Side-chain replacements in a minibinder against a DUF4286 family protein

The target is a DUF4286 family protein from Phycisphaerales.

Target sequence: MSAQGPISLTVSPVAYTVIAETANSDSARAFSDWLLNGHIADVIRAGALSGSLVRIDTGDSQIYRFEVRYMFASDAAFRAYEAGPAASLRAEGIALFGPDSEHHVHFERTLGTVLNDSVRG

Starting binder sequence: NLSPEEKIKIMVSTIQAFIKFLKNGGKDYKKFLSKLSPKQREFFKKHPKYFEKLAKRGLPKFLLKYN

Backbone model:
């Protein structure tokens, strides 16, 4: 039950999503290992509520595509993360997997507002 | 005052230099420091907890197999 008045400002969670892709299996392994060996945990400690790593089925075994999705409590929480701790964490990712690295992985990023989050049970 | 892109470049290059230092077993710390530009050294010294954490976590085994 909402205690808010007729016009309500709701704080919606946001989803910060990184889609990563490479055709090189060694780079894909290095990237997923890096995420699992500390980087996702670092982002959670820096303000995310959660982080997930999903291997996306492309239908082509020669293409390695991943979705990394970080949930933040609000746009303000994401902006605080971005204004503070995000810089060194992003720089680490670019250093290891950016265009000039040994294990170049292509990244696309989106930020979205959670409109509904229905769960089982 | 540096642009956001210039700040990122300094951070990236500093982290890359530090990772190379770690790949060499963390040998010759003074030489590592001497190769940093003034802005890179400033970033490195202003973030000691970050670089300590990076050193303690180590590099993934996969990245180490090429050195």
């Amino acid at each position: 039950m909402s205690a808010q008045g007729p016009i309500s400002l709701t704080v919606s969670p946001v989803a910060y999503t990184v889609i990563a892709e490479t055709a090189n299996s060694d780079s894909a392994r290095a990237f997923s290992d890096w995420l699992l060996n500390g980087h996702i945990a670092d982002v959670i400690r820096a303000g995310a509520l959660s982080g997930s790593l999903v291997r996306i089925d492309t239908g082509d075994s020669q293409i390695y595509r991943f979705e990394v999705r970080y949930m933040f409590a609000s746009d303000a929480a994401f902006r605080a993360y971005e204004a503070g701790p995000a810089a060194s964490l992003r720089a680490e990712g670019i250093a290891l997997f950016g265009p000039d690295s040994e294990h170049h992985v292509h990244f696309e990023r989106t930020l979205g507002t959670v409109l509904n989050d229905s769960v089982r049970g | 005052n540096l642009s956001p892109e210039e700040k990122i470049k300094i951070m990236v290059s500093t982290i890359q230099a530090f990772i190379k230092f770690l790949k060499n077993g963390g040998k010759d710390y003074k030489k590592f420091l001497s190769k940093l530009s003034p802005k890179q050294r400033e970033f490195f010294k202003k973030h000691p907890k970050y670089f300590e954490k990076l050193a303690k976590r180590g590099l993934p085994k996969f990245l180490l197999k090429y050195n």

All structures and binding outcomes described here are computational estimates, and none has been measured.

1. The first round applies L54Q+K65Y to the starting binder, the initial working design. Both positions lie in helix 4, where L54 grazes target E92 and K65 has no stable contact. The variant is predicted to underperform the working design and is dropped. It cannot be placed confidently on the target, so its contacts are unknown. A polar glutamine at position 54 may disturb the binder's own packing.

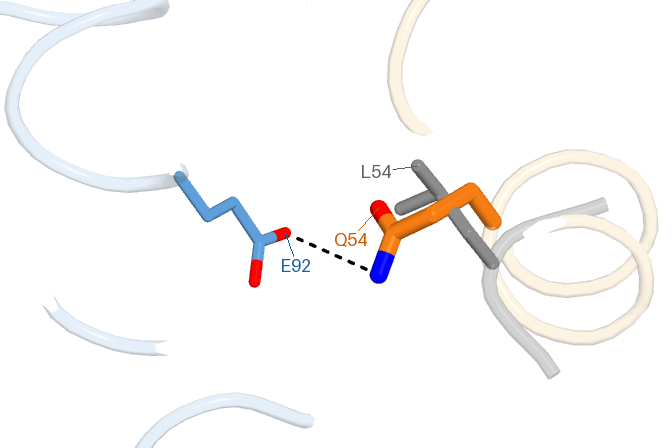
L54Q beside target E92, with the old side chain in gray, the new one in orange and target residues in blue. Here and below, any dashes link polar atoms that lie close in one sampled model; some don't hold up in repeat predictions, and the text doesn't count them.

2. M11L+Y66L replaces a helix 1 methionine resting on target A87 and a helix 4 tyrosine lying against target E102 and H103. The predicted affinity roughly equals that of the working design, which is retained. L11 touches target A87 and A91, L66 keeps only target H103, and binder F62 reaches target F97. These small gains and losses plausibly cancel.

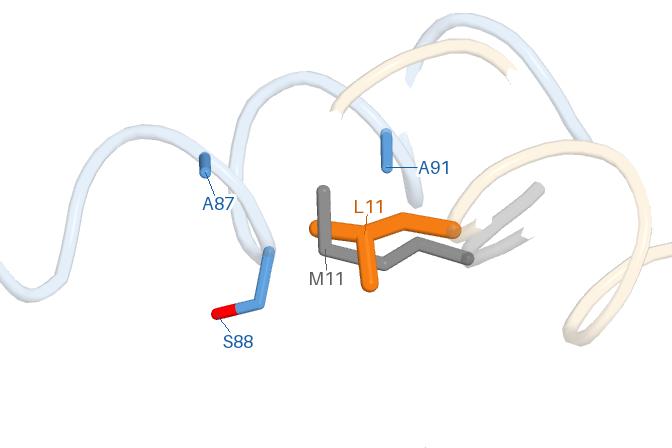
M11L with target A87, S88 and A91.

3. I8E+K9E+M11E puts three glutamates into helix 1, where I8 brushes target I94, K9 has no regular partner and M11 meets target A87. The modelled effect is to leave binding much as it is, and the replacements are not kept. E8 settles against target I94, whereas E11 only skims target A87 and A91. Binder I15 and F43 gain contact with target S88, perhaps compensating for the methionine.

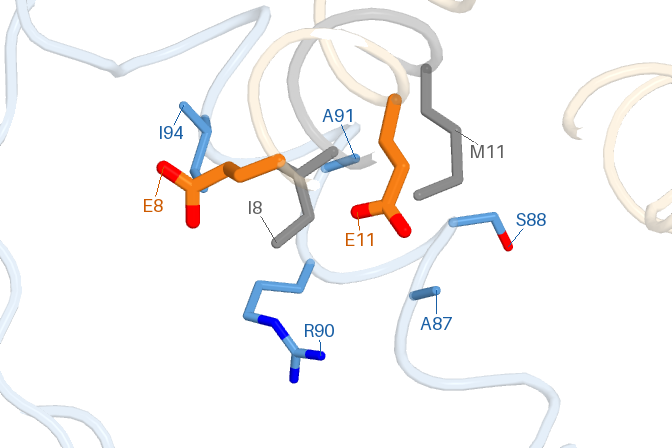
M11E and I8E with target A87, S88, R90, A91 and I94.

4. V12Y+L63K changes a helix 1 valine nestled among target A91, I94 and A95, and a helix 4 leucine touching target L96. With this pair, predicted binding weakens, and the working design stands. No reliable bound arrangement emerges. Tyrosine may be too bulky where the two proteins approach so closely, although the new charge at position 63 could also contribute.

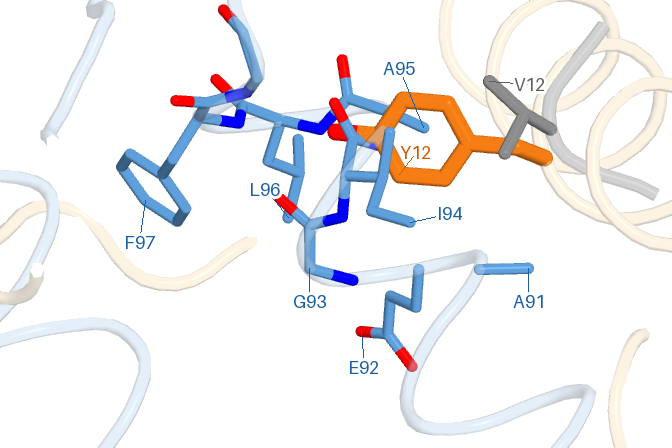
V12Y, laid onto the earlier design's pose, with target residues including A91, I94 and A95.

5. In M11I+Q16V+K53L, the outgoing M11 touches target A87, Q16 in helix 1 hydrogen-bonds to the backbone of target A95, and K53 in helix 4 forms a salt bridge with target D42. Introducing the set lowers the computed affinity, and it is discarded. The complex is too uncertain to read, but valine and leucine side chains cannot supply those polar interactions, which may account for the loss.

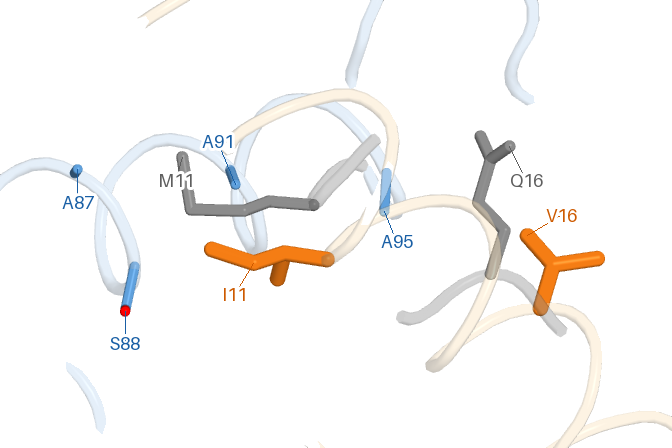
M11I and Q16V with target A87, S88, A91 and A95.

6. I8E+I10T+F62Y alters I8, in marginal contact with target I94, I10, a helix 1 residue without a steady partner, and F62, which lies in helix 4 against target R29 and A30. The variant is predicted to outperform the working design by a wide margin and takes its place. E8 forms a salt bridge with target R90 while leaning on target I94, Y62 meets target W34 and L96, and T10 stays unengaged. The charge pair and the relocated ring are both plausible causes. Neither is isolated, and I8E brings no net gain alongside the other replacements of round 3.

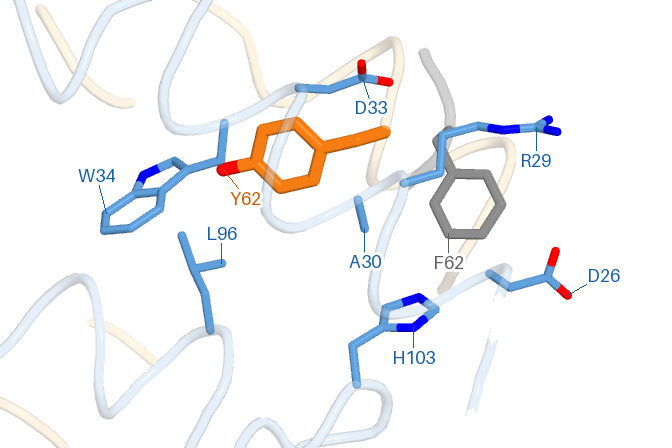
F62Y with target residues including R29, A30, W34 and L96.

7. K7A+Y50L removes a helix 1 lysine with no lasting target contact and a helix 4 tyrosine that lies against and hydrogen-bonds to target E92. The predicted affinity exceeds that of the working design, and both replacements are carried forward. A7 remains unengaged and L50 only grazes target S88 and E92, but binder F43 now touches target S88 and binder K53 pairs with target E92. The smaller leucine may free that glutamate for a charged partner, though a contribution from K7A cannot be excluded.

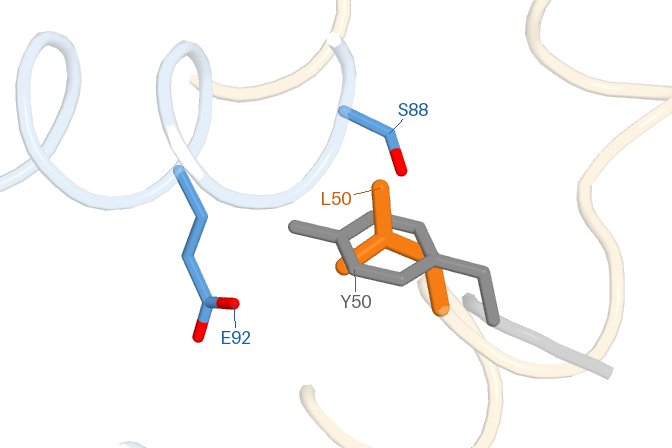
Y50L with target S88 and E92.

8. E8D+V12I+L63E acts on E8, paired with target R90 and touching I94, on V12, set among target A91, I94 and A95, and on L63, now against target A30 and H103. Its expected effect is to weaken binding, so it is set aside. The binder shifts, bringing its I19 against target A95. D8 keeps the salt bridge but loses target I94, I12 loses target A95, and E63 has no stable partner. Reduced nonpolar contact seems the likeliest cost.

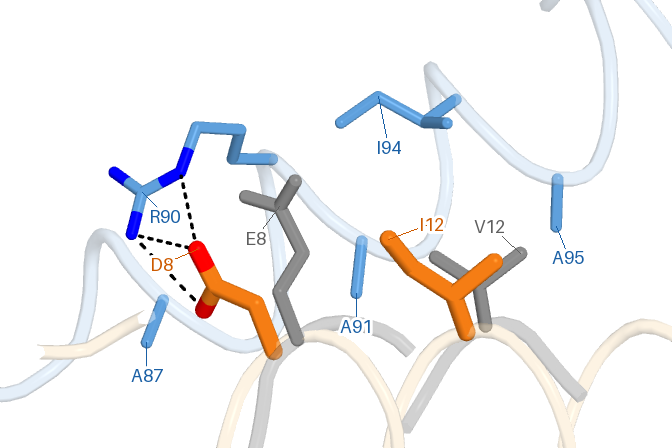
V12I and E8D with target A87, R90, A91, I94 and A95.

9. V12I+L50R+R57L combines the same valine replacement with changes to L50, which skims target S88 and E92, and R57 in helix 4, which touches target G38 and pairs with D42. With these, modelled binding holds about steady, and the working design is unchanged. I12 keeps the valine's partners, so isoleucine appears to fit. R50 hydrogen-bonds to target S88 and pairs with target E92. Possibly offsetting this, L57 merely brushes target N37, while binder E8 and F43 lose their packing against target I94 and S88, respectively.

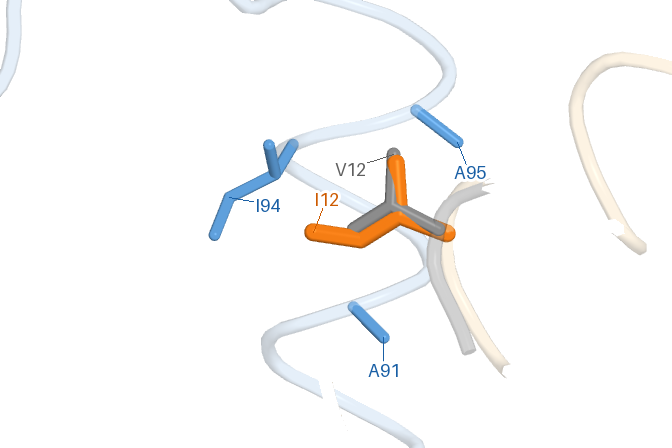
V12I with target A91, I94 and A95.

10. E8K+K53R+L63E reverses the charge facing target R90, exchanges the lysine bridging target D42 and E92, and replaces the leucine on target A30 and H103. Introducing them sharply decreases predicted affinity, and none is kept. K8 has no salt bridge, R53 pairs only with target D42, and E63 sits near the similarly negative target E102. Poorer charge matching across the interface probably explains the drop.

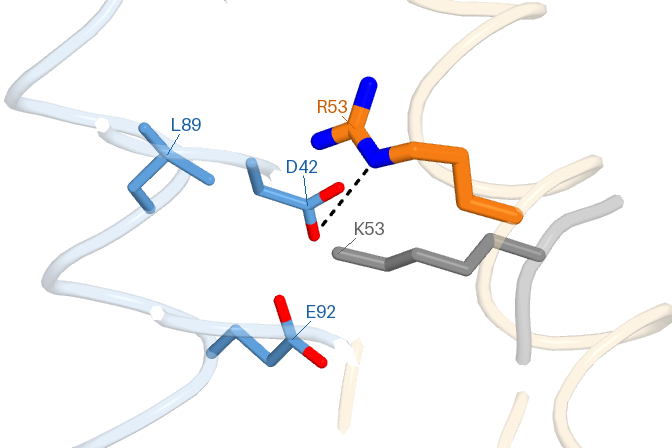
K53R with target D42, L89 and E92.

11. R57K+L63F replaces the arginine contacting target G38 and D42 and the leucine contacting target A30 and H103. The variant roughly matches the working design in predicted binding and is not adopted. Neither K57 nor F63 holds a steady contact, which suggests that the original interactions at these positions contribute little.

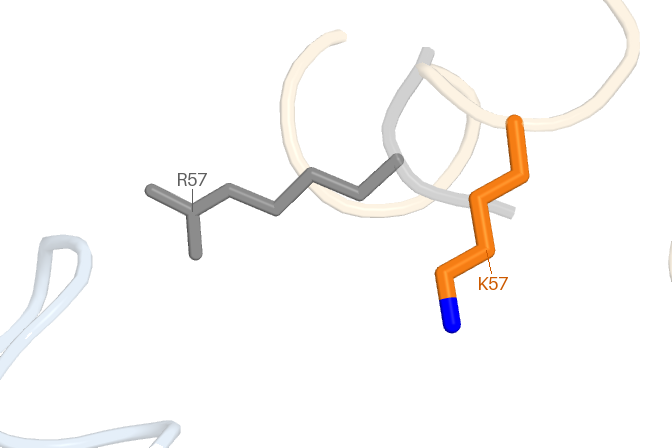
R57K, with the old binder laid onto the new pose and no target residue near enough to be drawn.

12. Q16L+R57A+Y62W changes Q16, resting on target A95, R57, engaging target G38 and D42, and Y62. The tyrosine now hydrogen-bonds to the backbone of target A30 and W34 and lies against target A30 and D33. The computed affinity trails far behind that of the working design, which remains. L16 still touches target A95, A57 has no partner, and W62 meets target A30 and W34 without the hydrogen bonds. Binder I19 also loses target L96. Since R57 seems dispensable in rounds 9 and 11, the other two replacements are the likelier causes.

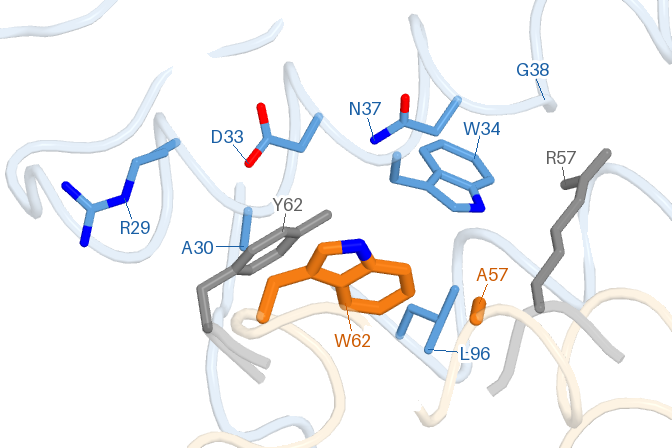
Y62W and R57A with target residues including A30, D33, W34, N37 and G38.

13. M11E+K39A+Y62F replaces the methionine on target A87 and an unengaged helix 3 lysine, and removes the tyrosine hydroxyl bonded to the target backbone. The predicted effect is weaker binding, and the set is dropped. E11 scarcely reaches target A87, S88 and A91, A39 stays unengaged, and F62 lies against target R29, A30 and H103. Lost packing and lost hydrogen bonds may add up here, since M11E is tolerated in round 3.

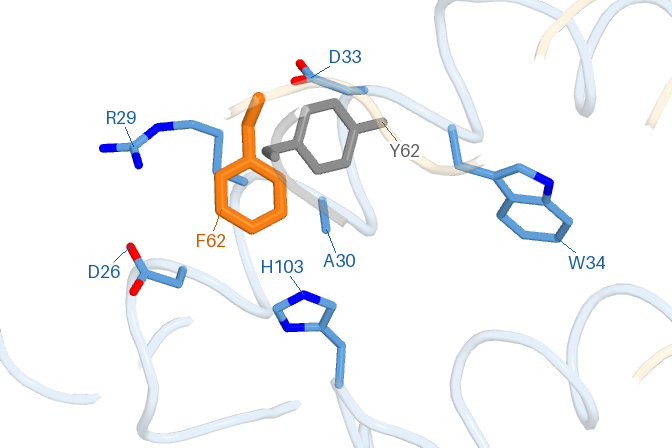
Y62F with target D26, R29, A30, D33, W34 and H103.

14. I15F+Y62F removes the same hydroxyl and enlarges the helix 1 isoleucine lying across target A91, E92 and A95. With this pair, binding is expected to stay about level, and the working design is retained. F15 keeps those partners, F62 touches target A30 and H103, and binder I19 gains target A95. Binder K53 loses target E92 and sits near the positive target R45. Either the hydroxyl matters only modestly, or added packing along helix 1 offsets the losses.

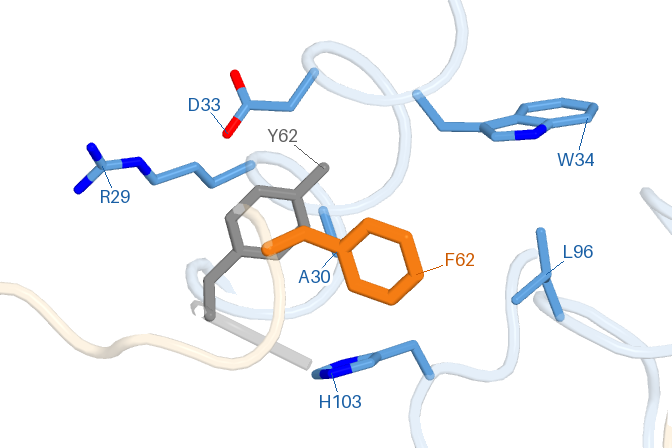
Y62F with target R29, A30, D33, W34, L96 and H103.

15. E8N+L54P neutralizes the glutamate engaging target R90 and I94 and replaces the leucine grazing target E92. Introducing the pair greatly reduces modelled affinity, and it is discarded. The binder shifts, N8 only brushes target A91 and I94, P54 has no stable contact, and binder K53 parts from target E92. Beyond the lost salt bridges, proline may distort helix 4, since it lacks the amide hydrogen needed for a helical hydrogen bond.

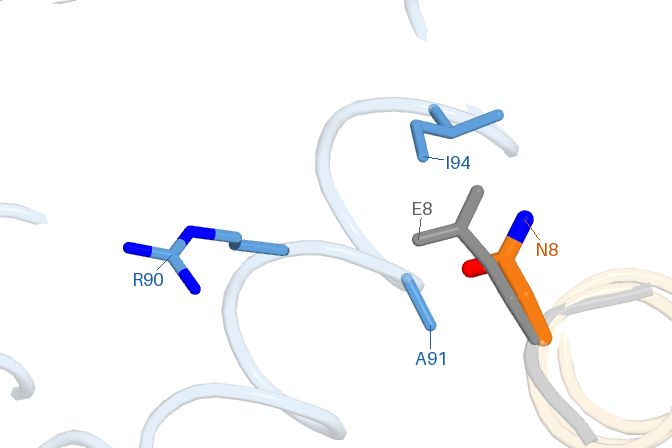
E8N with target R90, A91 and I94.

16. V12F+Y62S places a ring at the valine's site among target A91, I94 and A95, and removes the ring beside target A30, D33 and W34. The variant is predicted to underperform the working design severely and is not kept. No trustworthy placement is found. As in round 4, an aromatic residue at position 12 may crowd the target helix, while serine is probably too short to reproduce the tyrosine's contacts.

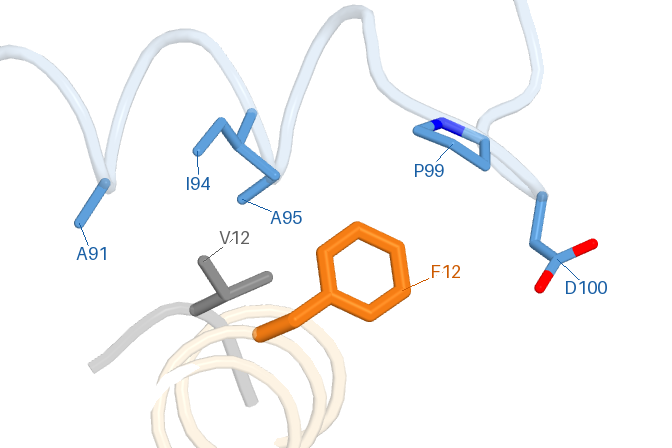
V12F with target A91, I94, A95, P99 and D100.

17. M11R+L63T puts polar side chains in place of the methionine on target A87 and the leucine on target A30 and H103. The expected affinity is about equal to that of the working design, which stays. R11 lies along target A87 and A91 but brings its charge close to target R90. T63 keeps target H103 and hydrogen-bonds to target E102. The added contacts may balance the repulsion.

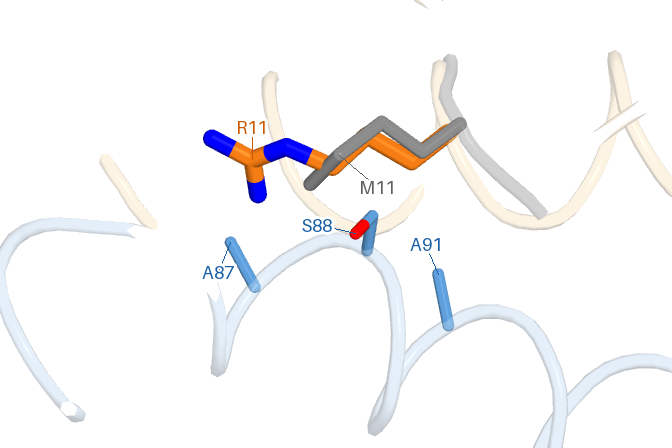
M11R with target A87, S88 and A91.

18. Q16R+P60S replaces the glutamine resting on target A95 and a helix 4 proline with no regular target contact. Its predicted effect is to strengthen binding, and the variant becomes the working design. R16 still lies against target A95 and hydrogen-bonds to the backbone of target I94, A95 and P99. Arginine's length and multiple donors probably suit the carbonyls exposed where the target helix gives way to a loop. S60 makes no steady contact, although it could help through the binder's fold.

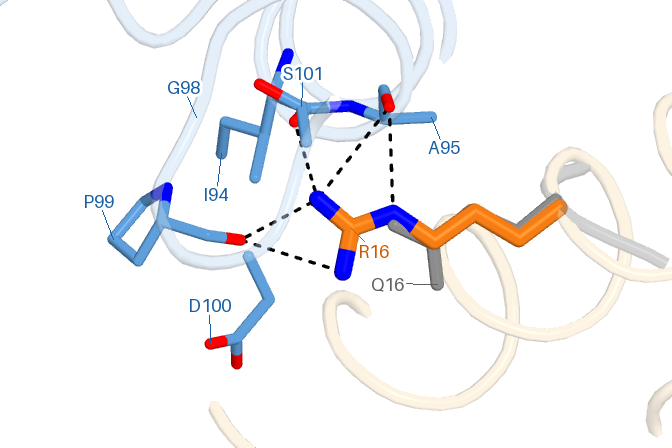
Q16R with target I94, A95, G98, P99, D100 and S101.

The best design overall is that of round 18. It carries K7A+I8E+I10T+Q16R+Y50L+P60S+F62Y, has a confidently modelled interface, and is predicted to bind far better than the starting binder.

Final sequence: NLSPEEAEKTMVSTIRAFIKFLKNGGKDYKKFLSKLSPKQREFFKKHPKLFEKLAKRGLSKYLLKYN

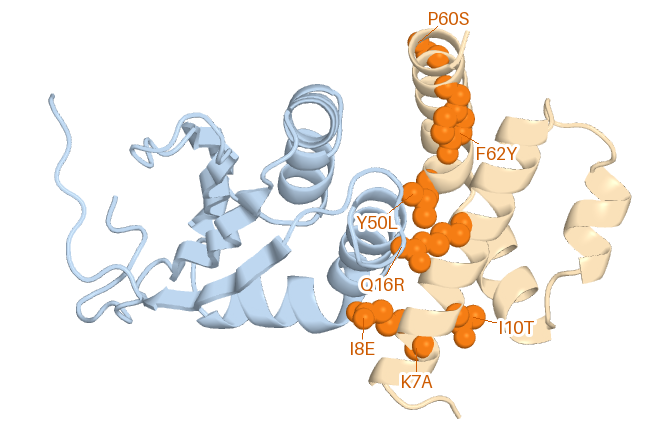
The final complex, with the target in pale blue, the binder in pale orange and the side chains that differ from the start as orange spheres.

The predictions favor a binder whose first helix lays nonpolar side chains along the target helix from A87 to L96. Binder M11 covers target A87, S88 and A91, V12 fits among target A91, I94 and A95, I15 crosses target A91, E92 and A95, and I19 meets target L96. Position 12 appears to need a compact residue such as valine, whereas position 15 accommodates phenylalanine and position 11 is fairly permissive. Polar anchors flank this strip, with glutamate at position 8 reaching target R90 and I94, and arginine at position 16 bonding to the target backbone.

Elsewhere, the favored arrangement has binder K53 bridging target D42 and E92, leucine at position 50 beside target E92, and binder F43 on target S88. Binder R57 ends up bonded to the backbone of target N37 but appears replaceable. Tyrosine at position 62 accompanies the large predicted gain of round 6, yet it is not among the final design's steady contacts, so its role is less certain.

The predictions disfavor sets that put an aromatic ring at binder position 12, exchange the glutamate at 8, make 16 aliphatic, place glutamine or proline at 54, put tryptophan or serine at 62, or charge position 63. Because every round combines replacements, each of these preferences remains an inference about the individual position.